# Antibody replacements against ATP synthase subunit delta

The target was ATP synthase subunit delta from unclassified Elusimicrobiota, possibly a single domain of it.

Target sequence: MDYSEKILAKRYARAYMFPQGKDKPPHGGGGSPAGASGPGPQAASRARLDGLRRVFEAAQPFAKILTRPAVSVEAKLDVLSRLLGPGIKGAPAGLAGLLVRKGRFALLGDILEESVRINDSVCGMLRAELYSRYGLSAGELVRIETMLSGMTKRKIALRQVITERVIGGFEIKVGDVTLDATVRGRLDELKKKLLG

Starting antibody Fv, with heavy (H:) and light (L:) chains numbered sequentially and target residues left unprefixed: VH: EVQLQQSGAELVRPGASVKLSCTASGFDISGYFMHWVKQRPEQGLEWIGRIFPLVSDIEYDPSFQGKATITADTSSNTAYLELSSLTSEDTAVYYCTRLDFFYGKPTEYWGQGTSVTVSS VL: DIQMTQSPASLSASVGETVTITCRASGNIKNKLAWYQQKQGKSPQLLVYNANKLADGVPSRFSGSGSGTQYSLKINSLQPEDFGSYYCQHLYLSSPFTFGGGTKLEVK

Here is the predicted structure of the unmutated complex.
């Protein structure tokens, strides 16, 4: 994995997600684009992410060919054009074509991942991971999600990870904070921890 | 409807600089290559260069390196061509065009052209 | 860099004649060639793309052909509106995307 390729993928994602250039990485401060009067900044961010996701998914059947150095740029562009068809146009399709022309199509997955992070930030979303030995019920997951959302004042994207590392109960990471609710832990005890 | 509207005619002195604009409507320039083309009086077309505005990816014909500077402002949906150190050889009509055949059947559009006259 | 050589530089013909204009690339451009028509005082307009495909609204009396380094534009049964200048341009892979020198088609 090339260190400079990671930096480049982040630059592509930022350019794609913020075409107006208004939401640069913070240098000790940042903010939402001001004066959004149409479909709010969250809806606009989701639409751009969805467009890029559609391109990524359309290209997957031929991702190996699109990244292979021995395949000519012309052949890659022809393949990509057919995969996208008339239904996928505009900036996400243009970006994919540019990546092919520059020999950088392998970055598309990383660009999409960073675009997801940007969308989450614009939408005020926090990612949370729940580690447990056995899966929790859908009801338990919703309850934890709701509690975390209320405490953080943010939408929570909760992901469950099954692991033998946790013997009983569960462990939750929200950003840099790790919360431990062992065998003796309960949702009420977790609630007290997060509120306290 | 897609349109490329170019700035008005320019009368400039030798040695000066001029900045031409090309404003798009009906599409977002950030996802397309925007090209600039020169045509001297009674002569053919010369490709100057292109920009992919989303990431400011710019390429020039070597003969225009140092003469032409291509930029874009995606917030105003406008591409620019700046010409420096003008001489009589720069007297021409300058076209902007969206020109890319990647999307299957091409959707090419030309601006109306901007006349630049360099007079001594 | 690919250079485009277009011939003839000028051509006189009568309405109803068939004419052919040629364009030679200094290297293989894999059919990534466009033909344009430019009438006096107007912007160029695309006639043919990818060497042999007609742009929307272009009459079928125009046809493009060729491959590799040799390309042609044929105009069958010339009409009065066909007189003007014609240019080829390659759009293959990398810049510069050069034009041919042009062909001025004049009424005889």
């Amino acid at each position: 994995m090339d260190y400079s390729e990671k930096i480049l993928a982040k630059r592509y994602a930022r350019a794609y997600m913020f075409p107006q250039g208004k939401d640069k990485p913070p240098h000790g401060g940042g903010g939402s684009p001001a004066g959004a009067s149409g479909p709010g900044p969250q809806a606009a961010s989701r639409a751009r992410l969805d467009g890029l996701r559609r391109v990524f998914e359309a290209a997957q059947p031929f991702a190996k060919i699109l990244t292979r150095p021995a395949v000519s740029v012309e052949a890659k562009l022809d393949v990509l054009s057919r995969l996208l068809g008339p239904g996928i146009k505009g900036a996400p399709a243009g970006l994919a074509g540019l990546l092919v022309r520059k020999g950088r199509f392998a970055l598309l997955g990383d660009i999409l991942e960073e675009s997801v992070r940007i969308n989450d930030s614009v939408c005020g979303m926090l990612r949370a991971e729940l580690y447990s030995r056995y899966g929790l019920s859908a009801g338990e997951l919703v309850r934890i999600e709701t509690m975390l959302s209320g405490m953080t004042k943010r939408k929570i994207a909760l992901r469950q990870v099954i692991t033998e590392r946790v013997i009983g109960g569960f462990e939750i990471k929200v950003g840099d904070v790790t919360l431990d609710a062992t065998v003796r832990g309960r949702l009420d005890e977790l609630k007290k921890k997060l509120l306290g | 409807e897609v349109q490329l509207q170019q700035s008005g005619a320019e009368l400039v002195r030798p040695g000066a600089s001029v900045k031409l604009s090309c404003t798009a409507s009906g599409f977002d320039i950030s996802g397309y290559f925007m090209h600039w083309v020169k045509q001297r009086p009674e002569q053919g077309l010369e490709w100057i260069g292109r920009i992919f505005p989303l990431v400011s990816d710019i390429e020039y014909d070597p003969s225009f390196q140092g003469k032409a500077t291509i930029t874009a402002d995606t917030s105003s949906n406008t591409a620019y061509l700046e010409l420096s150190s003008l001489t009589s050889e720069d007297t021409a009509v300058y076209y902007c065009t969206r020109l890319d055949f990647f999307y299957g059947k091409p959707t090419e559009y030309w601006g109306q052209g901007t006349s630049v006259t360099v007079s001594s | 860099d690919i250079q485009m050589t277009q011939s003839p530089a000028s051509l006189s013909a009568s309405v109803g004649e068939t004419v052919t204009i040629t364009c030679r690339a200094s290297g293989n451009i894999k059919n990534k060639l466009a033909w344009y028509q430019q009438k006096q005082g107007k912007s160029p307009q695309l006639l043919v793309y990818n060497a042999n495909k007609l742009a929307d609204g272009v009459p079928s009396r125009f046809s493009g052909s060729g491959s590799g380094t040799q390309y042609s534009l044929k105009i069958n049964s010339l009409q009065p509106e066909d007189f003007g200048s014609y240019y080829c341009q390659h759009l293959y892979l990398s810049s510069p995307f050069t034009f041919g020198g042009g062909t001025k088609l004049e009424v005889k």

All structures and binding changes here were computed, not observed in an experiment.

## L:Lys32Arg and L:Leu93Glu

L:Lys32 in CDR-L1 lay against target Glu74, and L:Leu93 in CDR-L3 against Val73. Together, the replacements seemed favorable to predicted binding, and this candidate became the incumbent.

L:Arg32 formed a salt bridge with Glu74. L:Glu93 made a backbone hydrogen bond to Arg101, although it also sat near the like charge of Glu74. Polar pairing probably suited these charged helices, but neither replacement could be credited alone.

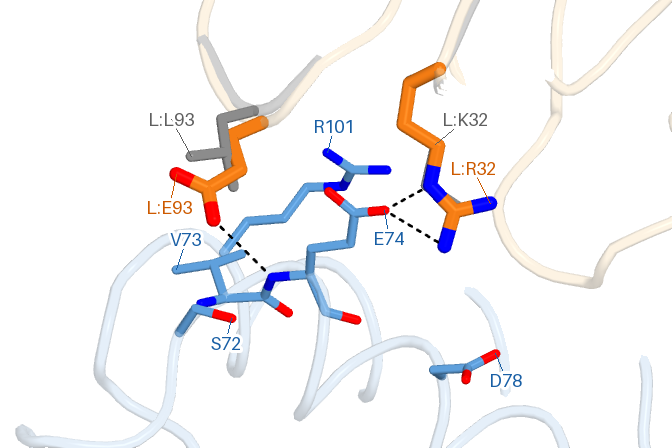
L:Leu93Glu and L:Lys32Arg near target Val73, Glu74, Asp78 and Arg101, with old side chains gray, new ones orange and target residues blue. Only one of the repeated predictions is pictured each time, with dashes for its possible hydrogen bonds; the text goes by what most predictions agree on, which may be fewer bonds.

## H:Ser30Thr

H:Ser30 in CDR-H1 only grazed Ala91. Introducing threonine improved modelled binding, and it was carried forward.

H:Thr30 brushed both Pro19 and Ala91, while H:Phe33 lost its contact with Leu98. The extra methyl group may have filled a small gap, though such light contacts explained little.

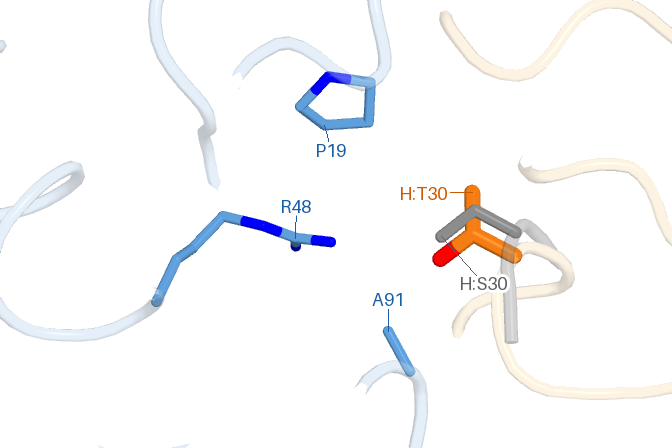
H:Ser30Thr with target Pro19, Arg48 and Ala91.

## H:Phe27Leu

H:Phe27 in CDR-H1 had a glancing contact with target Gly31. Given leucine, the candidate was expected to roughly equal the incumbent, which stayed.

The leucine made no lasting contact, and the pose shifted. The ring had apparently contributed little.

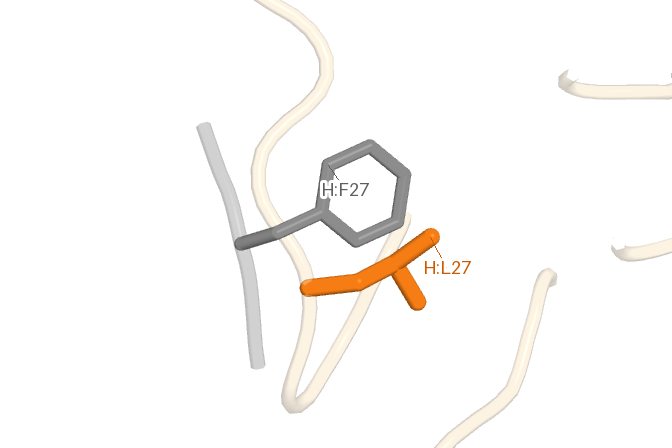
H:Phe27Leu, with no target residue close enough to draw.

## H:Tyr32Phe

H:Tyr32 in CDR-H1 lightly touched Gly90, in a target loop. The phenylalanine candidate lost much of its predicted affinity and was dropped.

The model could not place it reliably on the target. Only a hydroxyl had been removed, so that group may have supported the antibody loop, but the contacts did not reveal its role.

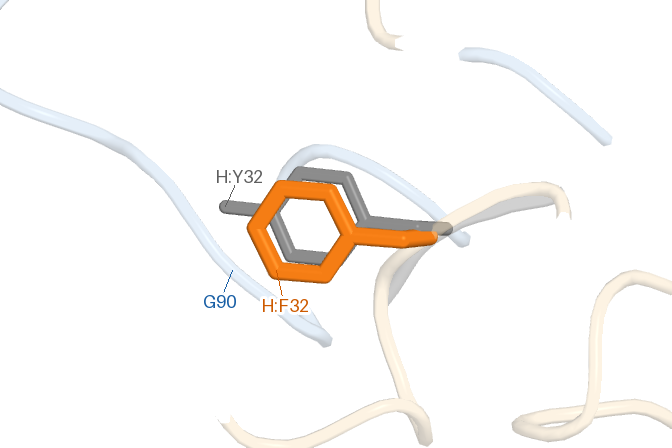
H:Tyr32Phe overlaid on the incumbent's pose, beside target Gly90.

## H:Gly26His and L:Tyr92His

H:Gly26 in CDR-H1 skimmed target Gly31, and L:Tyr92 in CDR-L3 rested on Glu74. There was reason to expect binding neither stronger nor weaker with both histidines, so the incumbent stayed.

H:His26 had no steady contact. L:His92 still lay against Glu74 and added a hydrogen bond to it, but L:Arg32 lost its salt bridge there. One polar interaction may simply have displaced another.

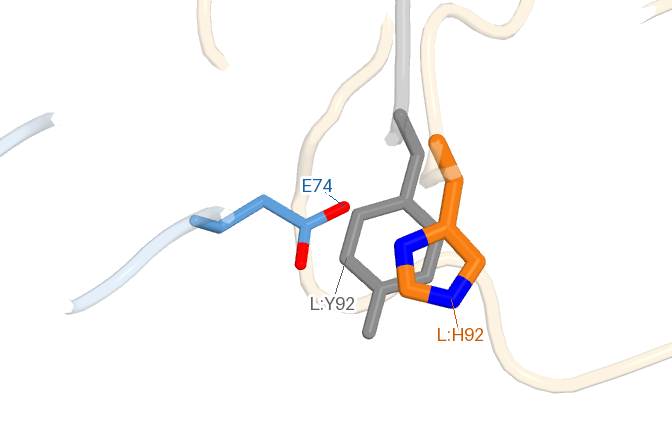
L:Tyr92His beside target Glu74.

## L:Pro96Leu

L:Pro96 in CDR-L3 had no persistent contact with the target. Against the incumbent, leucine likely won on predicted binding, and this candidate took over.

The leucine also stayed clear of the target, but nearby L:Glu93 gained contact with Leu77 and Arg101, including a salt bridge to the latter. L:Arg32 lost its bridge to Glu74, now pairing with Asp78, and H:Ser75 left Gln20. Removing proline's backbone constraint plausibly let the loop present L:Glu93 better.

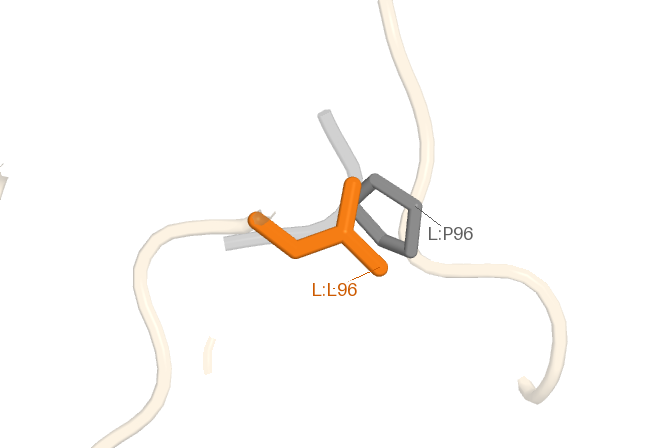
L:Pro96Leu, with no target residue within drawing range.

## H:Val55Trp

H:Val55 in CDR-H2 sat against Tyr12 on a target helix. Placed in the incumbent, tryptophan seemed unfavorable to predicted binding and was not kept.

Its ring reached Leu8, Arg11, Tyr12, Ala15 and Leu98, and new hydrogen bonds appeared elsewhere. The wider contact did not explain the decline, though fitting so bulky a group may have strained the interface.

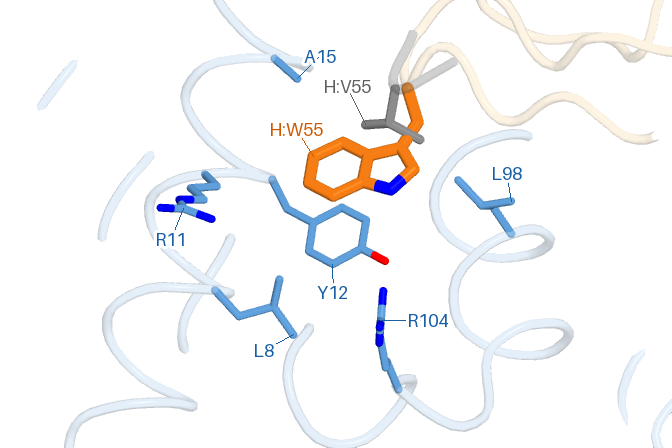
H:Val55Trp among target Leu8, Arg11, Tyr12, Ala15 and Leu98.

## L:Tyr92Asp

The ring of L:Tyr92 leaned on Glu74. Introducing aspartate brought a steep decline in computed binding, and the incumbent stayed.

L:Asp92 held no steady contact. L:Glu93 lost its backbone hydrogen bond to Glu74 and H:Asp57 left Leu98, although L:Arg32 regained its Glu74 bridge. Histidine had been tolerated in a paired replacement, so the likely trouble was exchanging a ring for a negative charge beside an acidic residue.

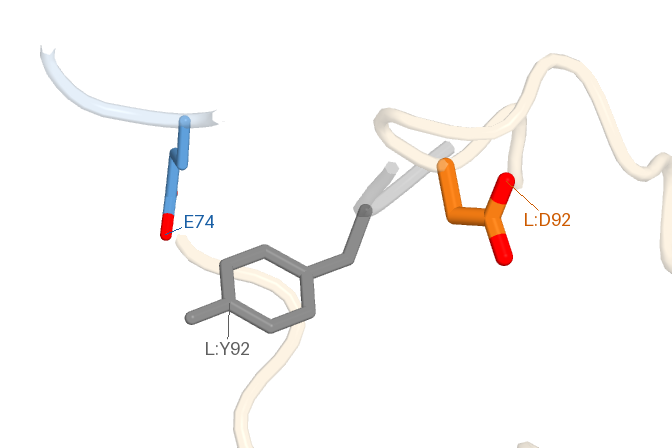
L:Tyr92Asp next to target Glu74.

## H:Asp57Asn and L:Arg32Tyr

H:Asp57 in CDR-H2 touched Leu98 and formed a salt bridge with Lys102, while L:Arg32 formed one with Asp78. Given both replacements, the candidate was expected to fall far short of the incumbent and was discarded.

No dependable pose emerged. Neutral side chains could sustain neither bridge, a plausible cause, though their separate costs remained unknown.

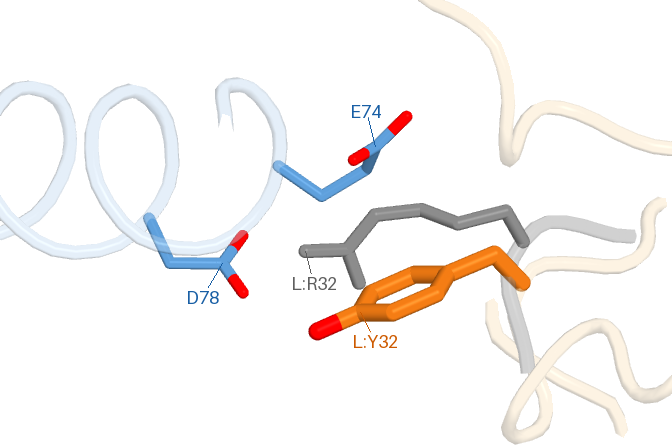
L:Arg32Tyr overlaid on the incumbent's pose, near target Glu74 and Asp78.

## H:Gly31Pro

H:Gly31 in CDR-H1 brushed Gly90, Ala91 and Gly94. The proline candidate lost predicted affinity heavily and was set aside.

Proline pressed on Gly90 and Ala91, and framework residue H:Thr74 lost its hydrogen bond to the Pro19 backbone. The position may have needed glycine's small size or backbone freedom.

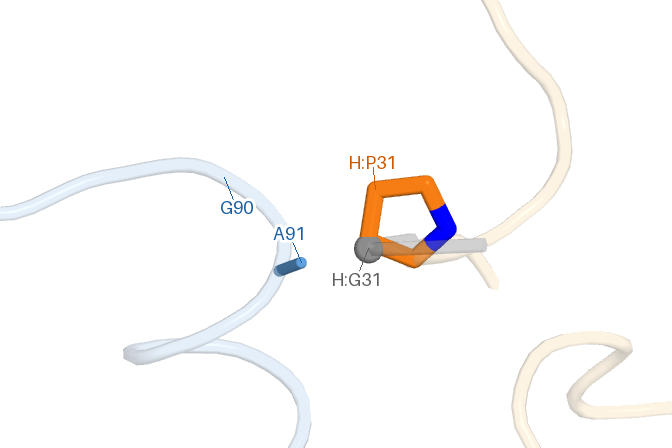
H:Gly31Pro with target Gly90 and Ala91.

## H:Tyr103Thr and H:Lys105Arg

In CDR-H3, H:Tyr103 lay on Ala93 and hydrogen-bonded to the Gly94 backbone, while H:Lys105 had no regular contact. There was reason to expect essentially unchanged binding from the pair, and the incumbent remained.

H:Thr103 merely grazed Ser81, and H:Arg105 stayed off the target. L:Arg32 gained a hydrogen bond to the Glu74 backbone. The tyrosine's contacts were perhaps dispensable, or their loss was offset.

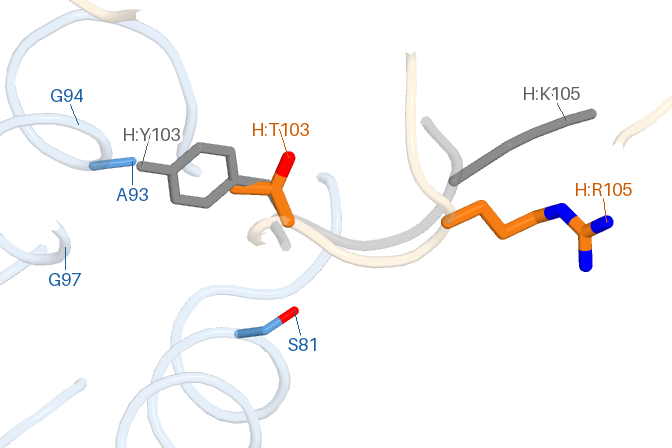
H:Tyr103Thr and H:Lys105Arg near target Ser81, Ala93 and Gly94.

## H:Tyr32Phe and H:Leu54Phe

H:Tyr32 now rested on Gly90, and H:Leu54 in CDR-H2 nestled against Ala15, Tyr16 and Leu95. Against the incumbent, this pair likely lost on modelled binding by a wide margin, and it was dropped.

Its placement was uncertain. H:Tyr32Phe alone had produced a similar result, so the effect of H:Leu54Phe could not be judged.

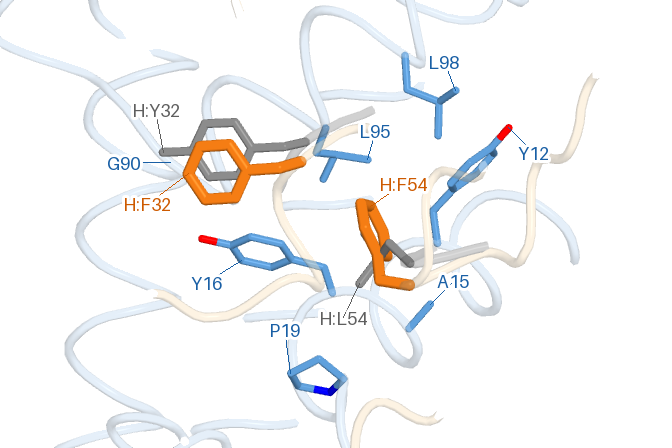
H:Leu54Phe and H:Tyr32Phe with target Ala15, Tyr16, Gly90 and Leu95.

## H:Asp28Thr and H:Phe52Tyr

H:Asp28 in CDR-H1 formed a salt bridge with Arg48, and H:Phe52 in CDR-H2 covered Gly94 and Leu98. The combination seemed strongly unfavorable to predicted binding and was not adopted.

The model found no convincing pose. Removing the charge, adding a hydroxyl against a nonpolar helix face, or both could have been responsible.

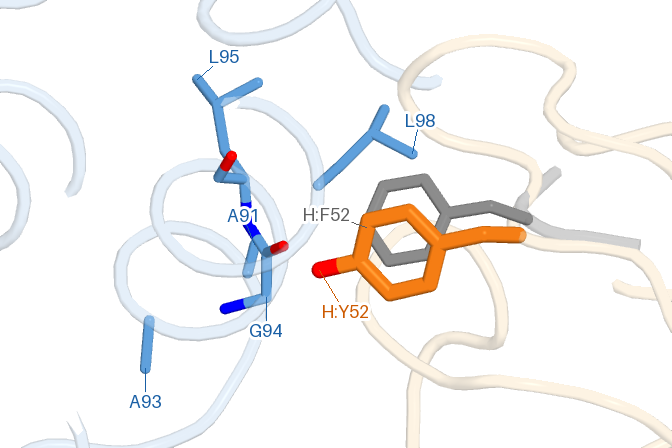
H:Phe52Tyr overlaid on the incumbent's pose, by target Gly94, Leu95 and Leu98.

## H:Gly31Asn

H:Gly31 lay just within reach of Gly90, Ala91 and Gly94. Introducing asparagine caused a large drop in computed binding, leaving the incumbent in place.

No trustworthy pose resulted. Asparagine tolerates many glycine-like backbone shapes, so this result and the proline one together suggested too little room for a side chain.

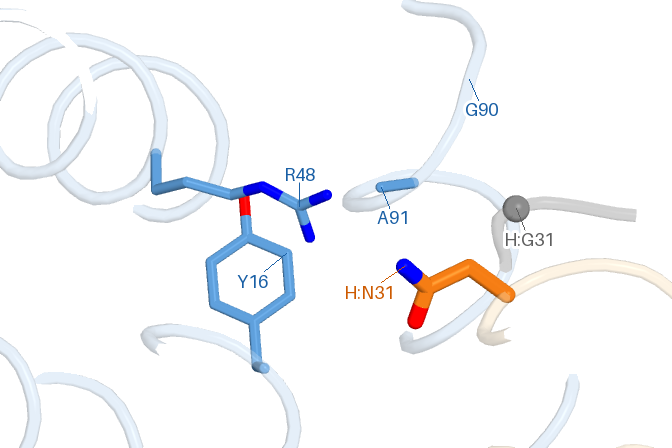
H:Gly31Asn near target Tyr16, Arg48, Gly90 and Ala91.

## H:Phe52Lys

H:Phe52 lay across Gly94 and Leu98. Given lysine, the candidate was expected to fall far below the incumbent in binding and was discarded.

The complex could not be modelled with confidence. Lysine removed the flat ring and brought positive charge near Arg101. As with the tyrosine-containing candidate, added polarity may have suited this patch poorly.

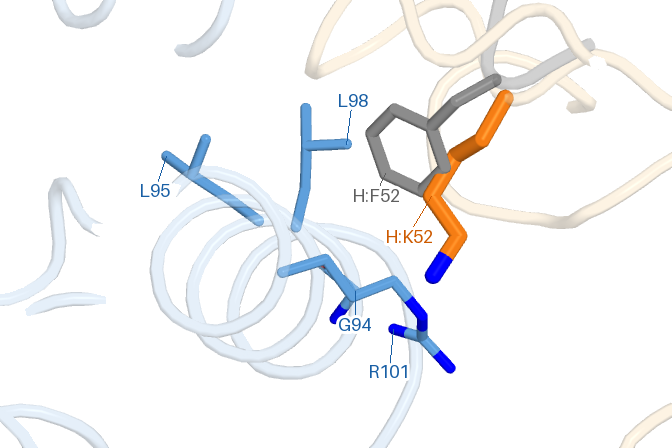
H:Phe52Lys overlaid on the incumbent's pose, by target Gly94, Leu95, Leu98 and Arg101.

## The resulting design

The best design carried H:Ser30Thr, L:Lys32Arg, L:Leu93Glu and L:Pro96Leu. It was predicted to bind far better than the starting antibody, with a confidently modelled interface.

Its sequence: VH: EVQLQQSGAELVRPGASVKLSCTASGFDITGYFMHWVKQRPEQGLEWIGRIFPLVSDIEYDPSFQGKATITADTSSNTAYLELSSLTSEDTAVYYCTRLDFFYGKPTEYWGQGTSVTVSS VL: DIQMTQSPASLSASVGETVTITCRASGNIKNRLAWYQQKQGKSPQLLVYNANKLADGVPSRFSGSGSGTQYSLKINSLQPEDFGSYYCQHLYESSLFTFGGGTKLEVK

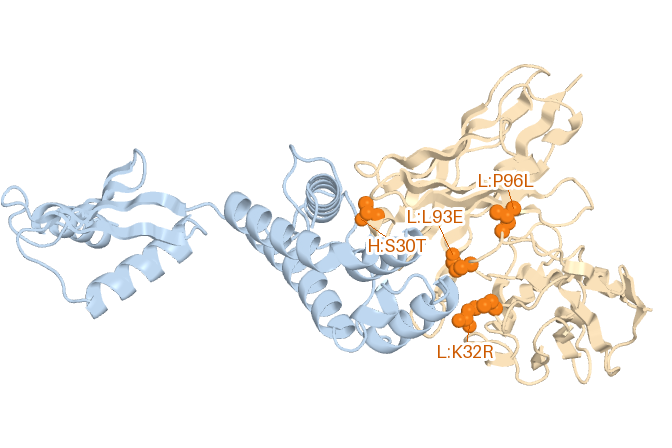
The whole complex, with the target pale blue, the binder pale orange and side chains that differ from the start as orange spheres.

## What the predictions favored against this target

The predictions favored a nonpolar center: H:Phe52 on Gly94 and Leu98, H:Leu54 against Ala15, Tyr16 and Leu95, and compact H:Val55 on Tyr12. In CDR-H1, they favored threonine at H:30, glycine at H:31 and tyrosine at H:32.

Around that center, the best design matched charges: H:Asp28 with Arg48, H:Asp57 with Lys102, L:Arg32 with Asp78 and L:Glu93 with Arg101. These residues were only ever changed in pairs, so their individual worth remained uncertain. Target Glu74 was best met by a ring at L:92, and leucine at L:96 appeared to help indirectly.

The replacements to avoid were lysine at H:52, tryptophan at H:55, aspartate at L:92, phenylalanine at H:32, and proline or asparagine at H:31. More contact alone did not ensure better predicted binding.